User: This site on Paenibacillus ribosomal protein S12 is mostly helical, with hydrophobic side chains lying among glutamates and lysines. How can a nanobody cover the greasy parts while satisfying the charged ones?

Target: MLEQYPVEIWNGGKIHRINNSVIHLMRGQVYNIDGQSFFTFGGAASHDKEYRKEGKSWWRREMPSPEEYIEGLSNLEKADWKVDYIITHTCSTKALDFIKAQLNIHMDADEMHSYFKEMEQKLDYKQWYFGHFHHNFELPNKMRLLYTDMIRIY

Starting nanobody: EVQLVESGGRLVRTGGSLRLSCAASGFTSPPNAMGWFRQAPGKEREVVAAISRSRRMTWHADFVKGRFTISRDNAKNTVYLQMNSLKPEDTAVYYCAAVTHEPIGGPEEQFDYWGQGTQVTVSS

Advisor: In general, it must pair close packing with hydrogen bonds that replace displaced water. Every structure and binding effect here is computed, not measured. Numbering is sequential along each chain, not by an antibody scheme.

User: What does R55G/F111Y do to the nanobody?

Advisor: It is predicted to diminish binding sharply. Neither original residue has a steady target contact, and the variant cannot be placed reliably, so contacts offer no explanation. The start remains the incumbent, the best design so far.

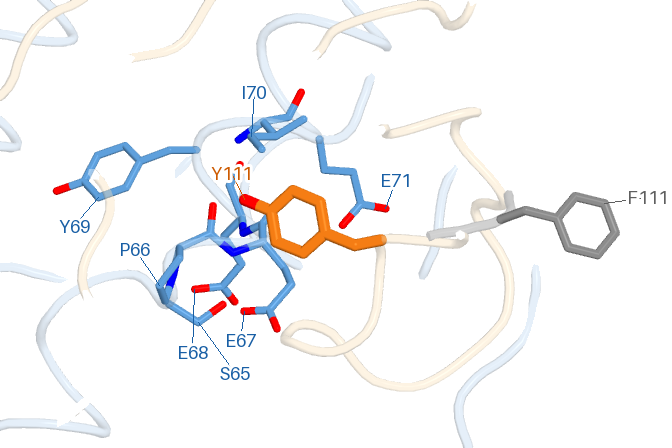
F111Y overlaid on the earlier pose near target S65 through E71, with the old side chain gray, the new orange and the target blue. These views use one predicted model apiece and draw its polar contacts as dashes; the discussion ignores those that don't recur across predictions.

User: And A33V/V99N?

Advisor: This pair is predicted to boost binding and becomes the incumbent. In CDR1, V33 meets target L73 and S74 as alanine does, perhaps filling the space better. In CDR3, N99 gives up valine's packing against target I70 and only grazes S74. The pose shifts, and binder W59 gains a hydrogen bond to target E111. Neither mutation can be credited alone.

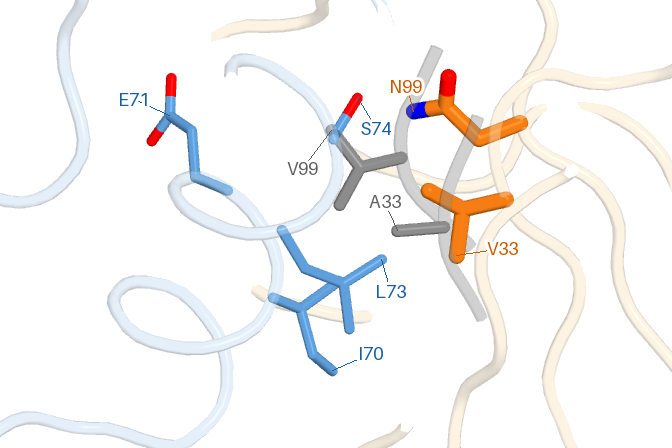
A33V/V99N beside target I70, L73 and S74.

User: What about R56I/T58I in CDR2?

Advisor: Predicted binding falls steeply. I56 still rests against target W81 and K122 and keeps its main-chain hydrogen bond, but cannot replace arginine's side-chain bond to the K122 backbone, a possible cost. I58 loses threonine's faint contact with target L73 and E118.

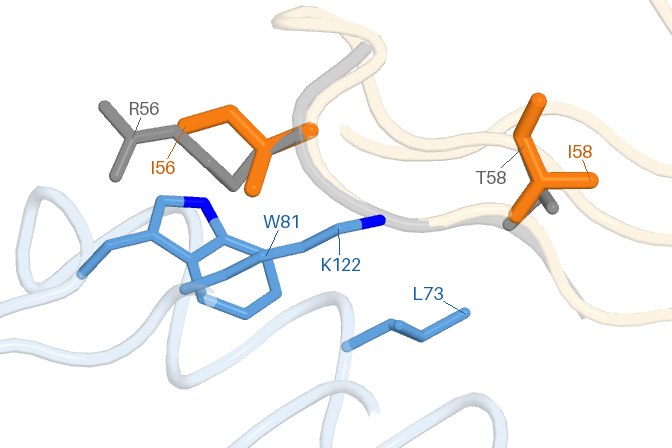
R56I/T58I near target L73, W81 and K122.

User: How does N32T/H101F fare?

Advisor: A boost in binding is predicted, and both mutations carry forward. T32 keeps asparagine's packing with target E77 and K78 and adds S74, so its branched shape may suit this helix. Neither histidine nor phenylalanine at binder position 101 makes a steady contact, leaving that mutation's share unclear.

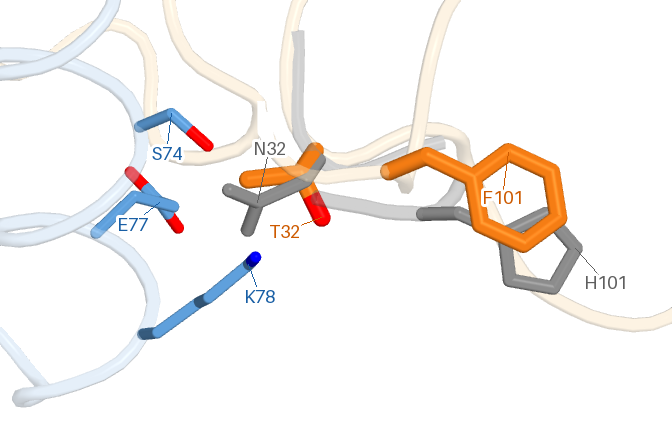
N32T/H101F beside target S74, E77 and K78.

User: Suppose CDR1 reverts, with T32N/V33A?

Advisor: That is predicted to diminish binding greatly. Binder position 32 loses target K78, while position 33 still meets S74. Binder N99 gains a hydrogen bond to target S74, but W59 loses its bond to target E111. The branched pair may help seat the nanobody.

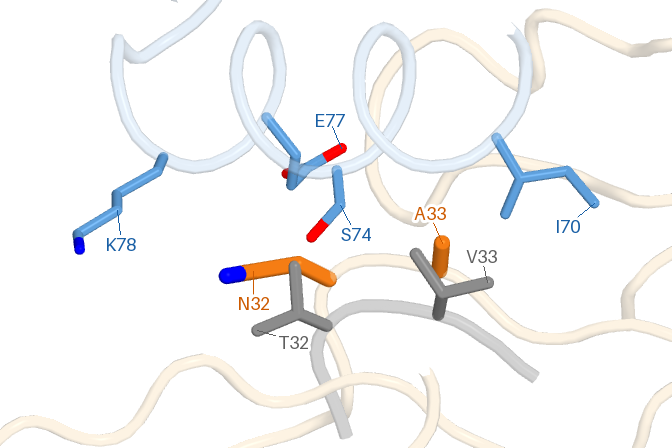
T32N/V33A near target I70, S74, E77 and K78.

User: What does R56I/T58I do on the current incumbent?

Advisor: Again, predicted binding is greatly diminished. Arginine's side-chain bond to the target K122 backbone disappears as before, and I58 only brushes target E118.

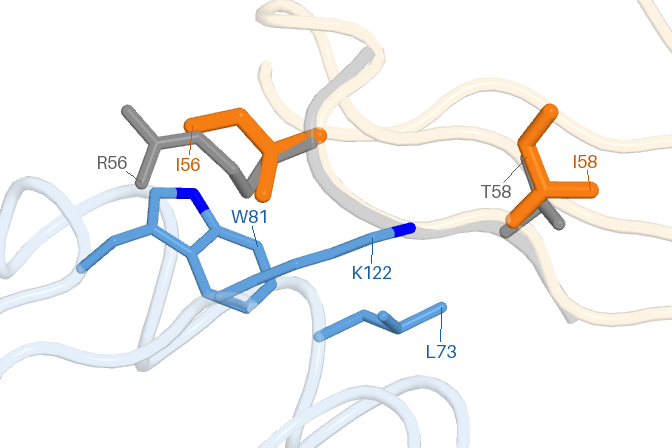
R56I/T58I beside target L73, W81 and K122.

User: And A50Y/R56I?

Advisor: This too is predicted to diminish binding heavily. Y50 lies against target I70 as alanine does, gaining no partner for its bulk, and I56 forfeits the same bond. Binder T32 gains a hydrogen bond to target S74, but binder W59 loses its bond to E111, and binder Q110 its packing with E67.

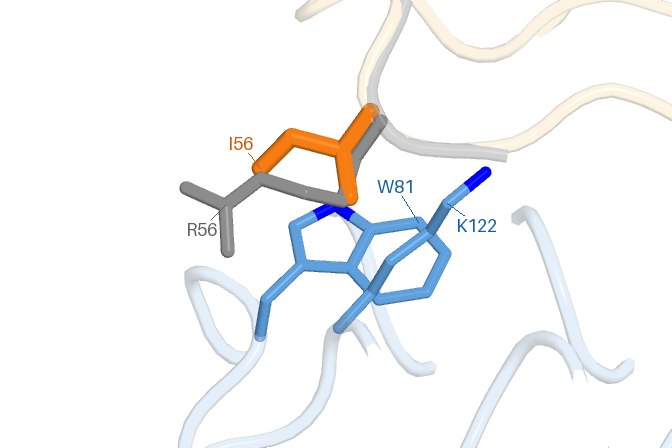
R56I beside target W81 and K122.

User: What happens with T32P/T58I?

Advisor: Binding is predicted to diminish. P32 retains target E77 but loses S74 and K78, perhaps because its ring constrains the loop. I58 merely skims target E118, and a new hydrogen bond from binder N99 to target S74 apparently does not compensate.

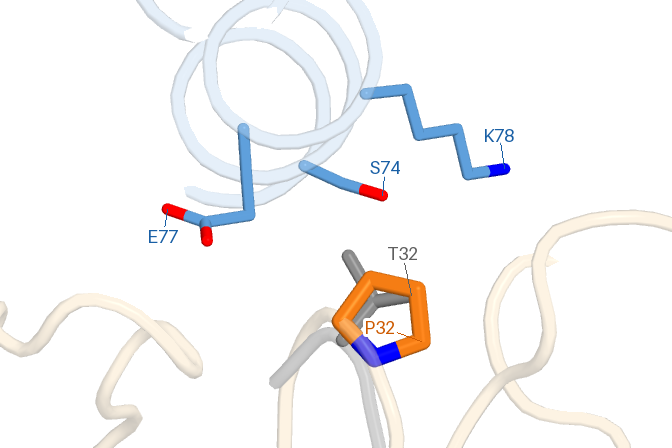
T32P near target S74, E77 and K78.

User: How about R53N/R56S?

Advisor: These mutations are predicted to boost binding, giving a new incumbent. N53 trades arginine's salt bridge with target E77 for main-chain and side-chain hydrogen bonds, which may anchor the loop more precisely. S56 keeps only the main-chain bond to target K122, so losing arginine's extra bond cannot alone explain the isoleucine trials. Binder T32 also now hydrogen-bonds to target S74.

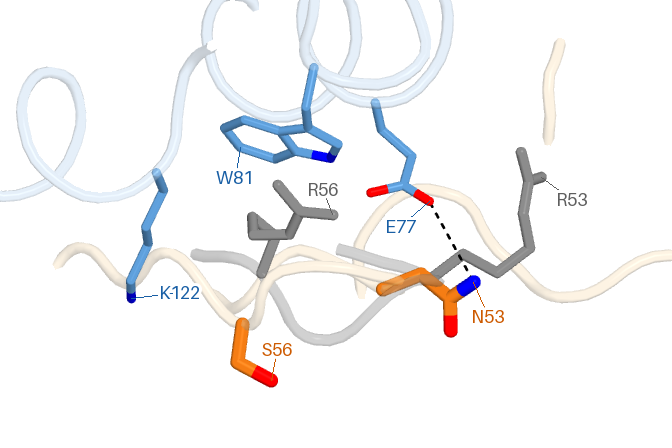
R53N/R56S beside target E77, W81 and K122.

User: What comes of S56I/D112I?

Advisor: A large drop in binding is predicted, with no dependable pose. In the incumbent, S56 bonds to target K122, while D112 has no steady contact. Since arginine and serine are both tolerated at position 56, isoleucine's branching or greasiness may be the trouble.

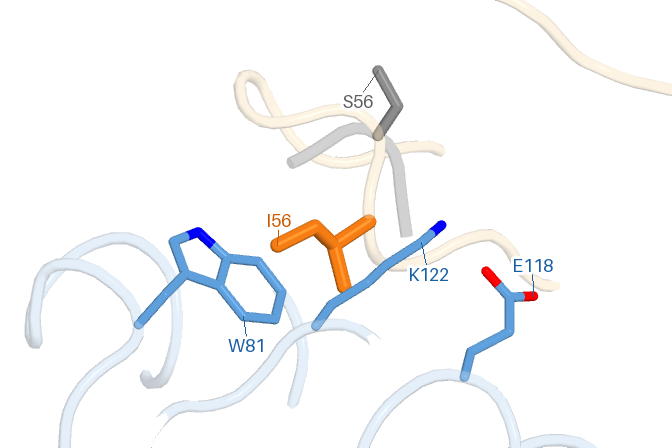
S56I overlaid on the earlier pose near target W81, E118 and K122.

User: And R55W/M57Y?

Advisor: The pair is predicted to diminish binding severely, and its placement is uncertain. The incumbent's R55 lies against target W81 and K122 and bonds to the latter's backbone. Its M57 nestles among target L73, W81, Y115, E118 and M119. Rigid rings may not fit where these flexible chains do.

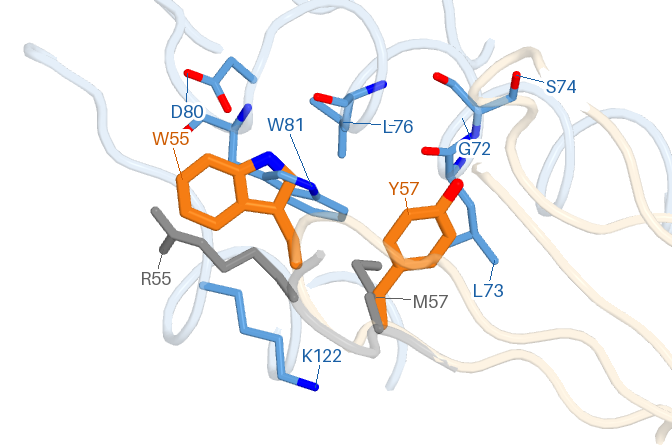
R55W/M57Y overlaid on the earlier pose near target L73, W81 and K122.

User: What does T32N/S56R do?

Advisor: Predicted binding is essentially unchanged, so the incumbent stays. N32 packs against target S74 instead of hydrogen-bonding to it, R56 keeps the main-chain bond to target K122, and binder F101 loses its packing with target K78. This tolerance hints that binder V33 and N53 matter more in their earlier pairings, though neither is isolated.

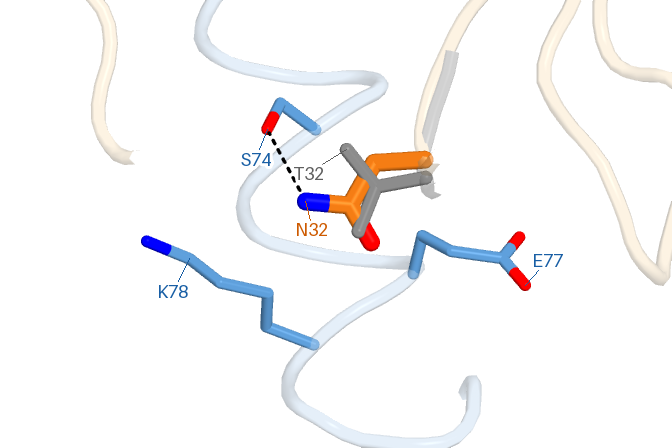
T32N beside target S74, E77 and K78.

User: How does R55A/F111L turn out?

Advisor: It is predicted to diminish binding. A55 still meets target W81 and K122, with a main-chain hydrogen bond replacing arginine's side-chain one. L111 loses phenylalanine's contact with target I70, and binder P107 and Q110 release target E67, suggesting that the ring supports this stretch of CDR3.

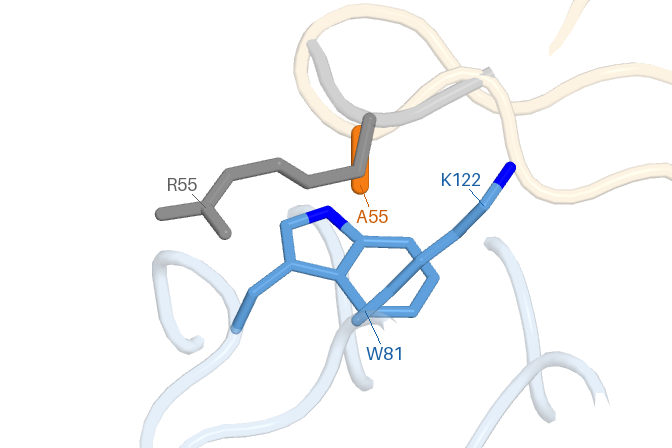
R55A beside target W81 and K122.

User: What about S52K/I104T?

Advisor: Predicted binding is strongly diminished, and no reliable pose emerges. The incumbent's S52 sits against target W81, where a long lysine may lack room. Its I104 has no steady contact to explain any effect.

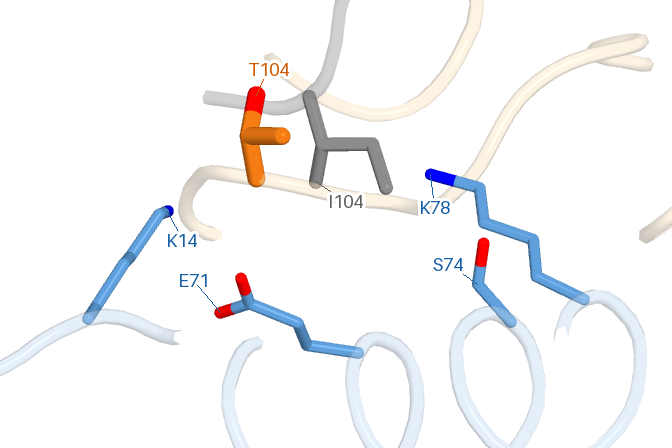
I104T overlaid on the earlier pose near target K14, E71, S74 and K78.

User: And I51R/S56W?

Advisor: Binding is expected to diminish drastically, with the pose unresolved. In the incumbent, I51 just grazes target L73 and S56 bonds to target K122. Arginine might disturb the nanobody's own packing, or tryptophan might crowd the loop.

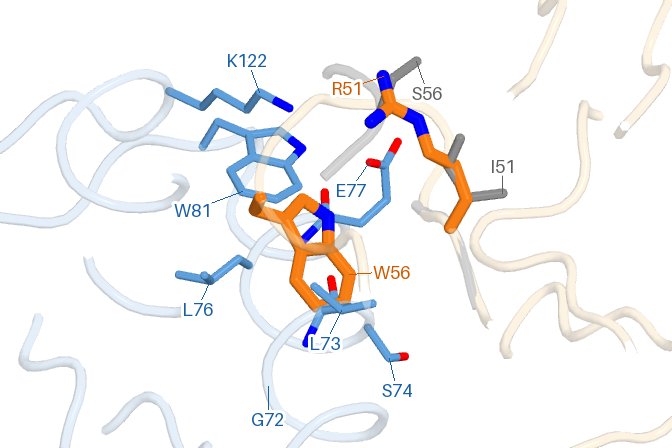
I51R/S56W overlaid on the earlier pose near target L73, E77, W81 and K122.

User: What is the effect of T58I/F101W?

Advisor: It is predicted to diminish binding greatly, leaving no trustworthy pose. The incumbent's T58 now hydrogen-bonds to target E118 through both its backbone and its hydroxyl, which isoleucine lacks. Its F101 packs against target K78 and makes a main-chain bond there, an arrangement a larger ring might upset.

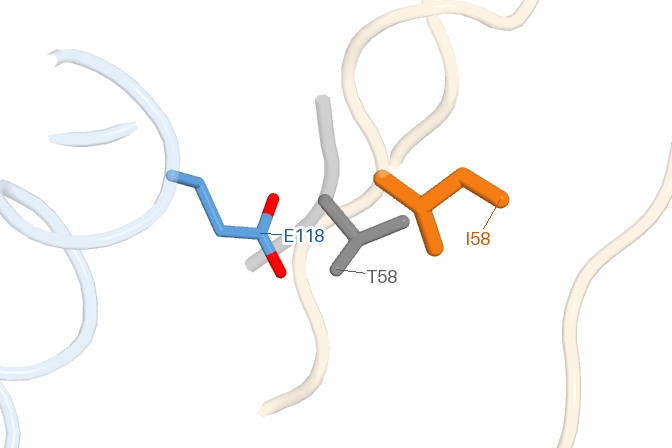
T58I beside target E118.

User: Which design is best overall?

Advisor: The incumbent carrying N32T/A33V/R53N/R56S/V99N/H101F. It is predicted to bind far better than the start, with a confidently modelled interface.

Its sequence: EVQLVESGGRLVRTGGSLRLSCAASGFTSPPTVMGWFRQAPGKEREVVAAISNSRSMTWHADFVKGRFTISRDNAKNTVYLQMNSLKPEDTAVYYCAANTFEPIGGPEEQFDYWGQGTQVTVSS

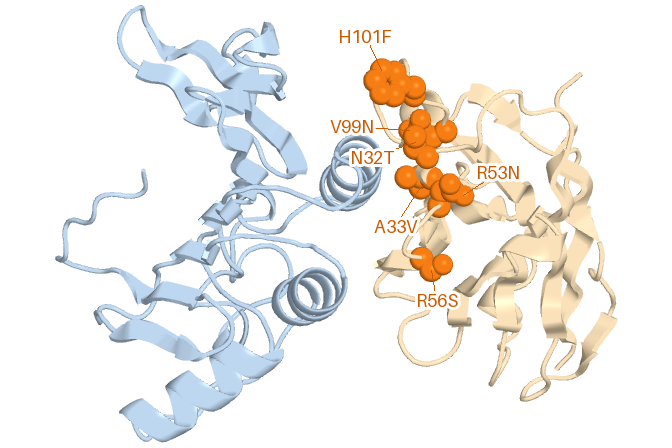
The whole final complex, with the target pale blue, the binder pale orange and side chains that differ from the start as orange spheres.

User: So what does this target want from a binder?

Advisor: The predictions favor a hydrophobic center ringed by hydrogen bonds, carried largely by CDR2. On the binder, flexible M57 fills the patch around target L73, W81 and Y115, while aromatic W59 and F111 cover target I70. Compact polar N53 and S54 engage target E77, T58 offers its hydroxyl to target E118, and R55 reaches target W81 and K122. In CDR1, small branched T32 and V33 suit the helix around target S74, with CDR3's F101 against target K78.

Position 56 accepts serine or arginine. The predictions disfavor variants with isoleucine at 56 or 58, proline at 32, or bulkier replacements at 50 to 52 and aromatic ones at 55 to 57. Because every trial pairs mutations, these single-position preferences remain inferences.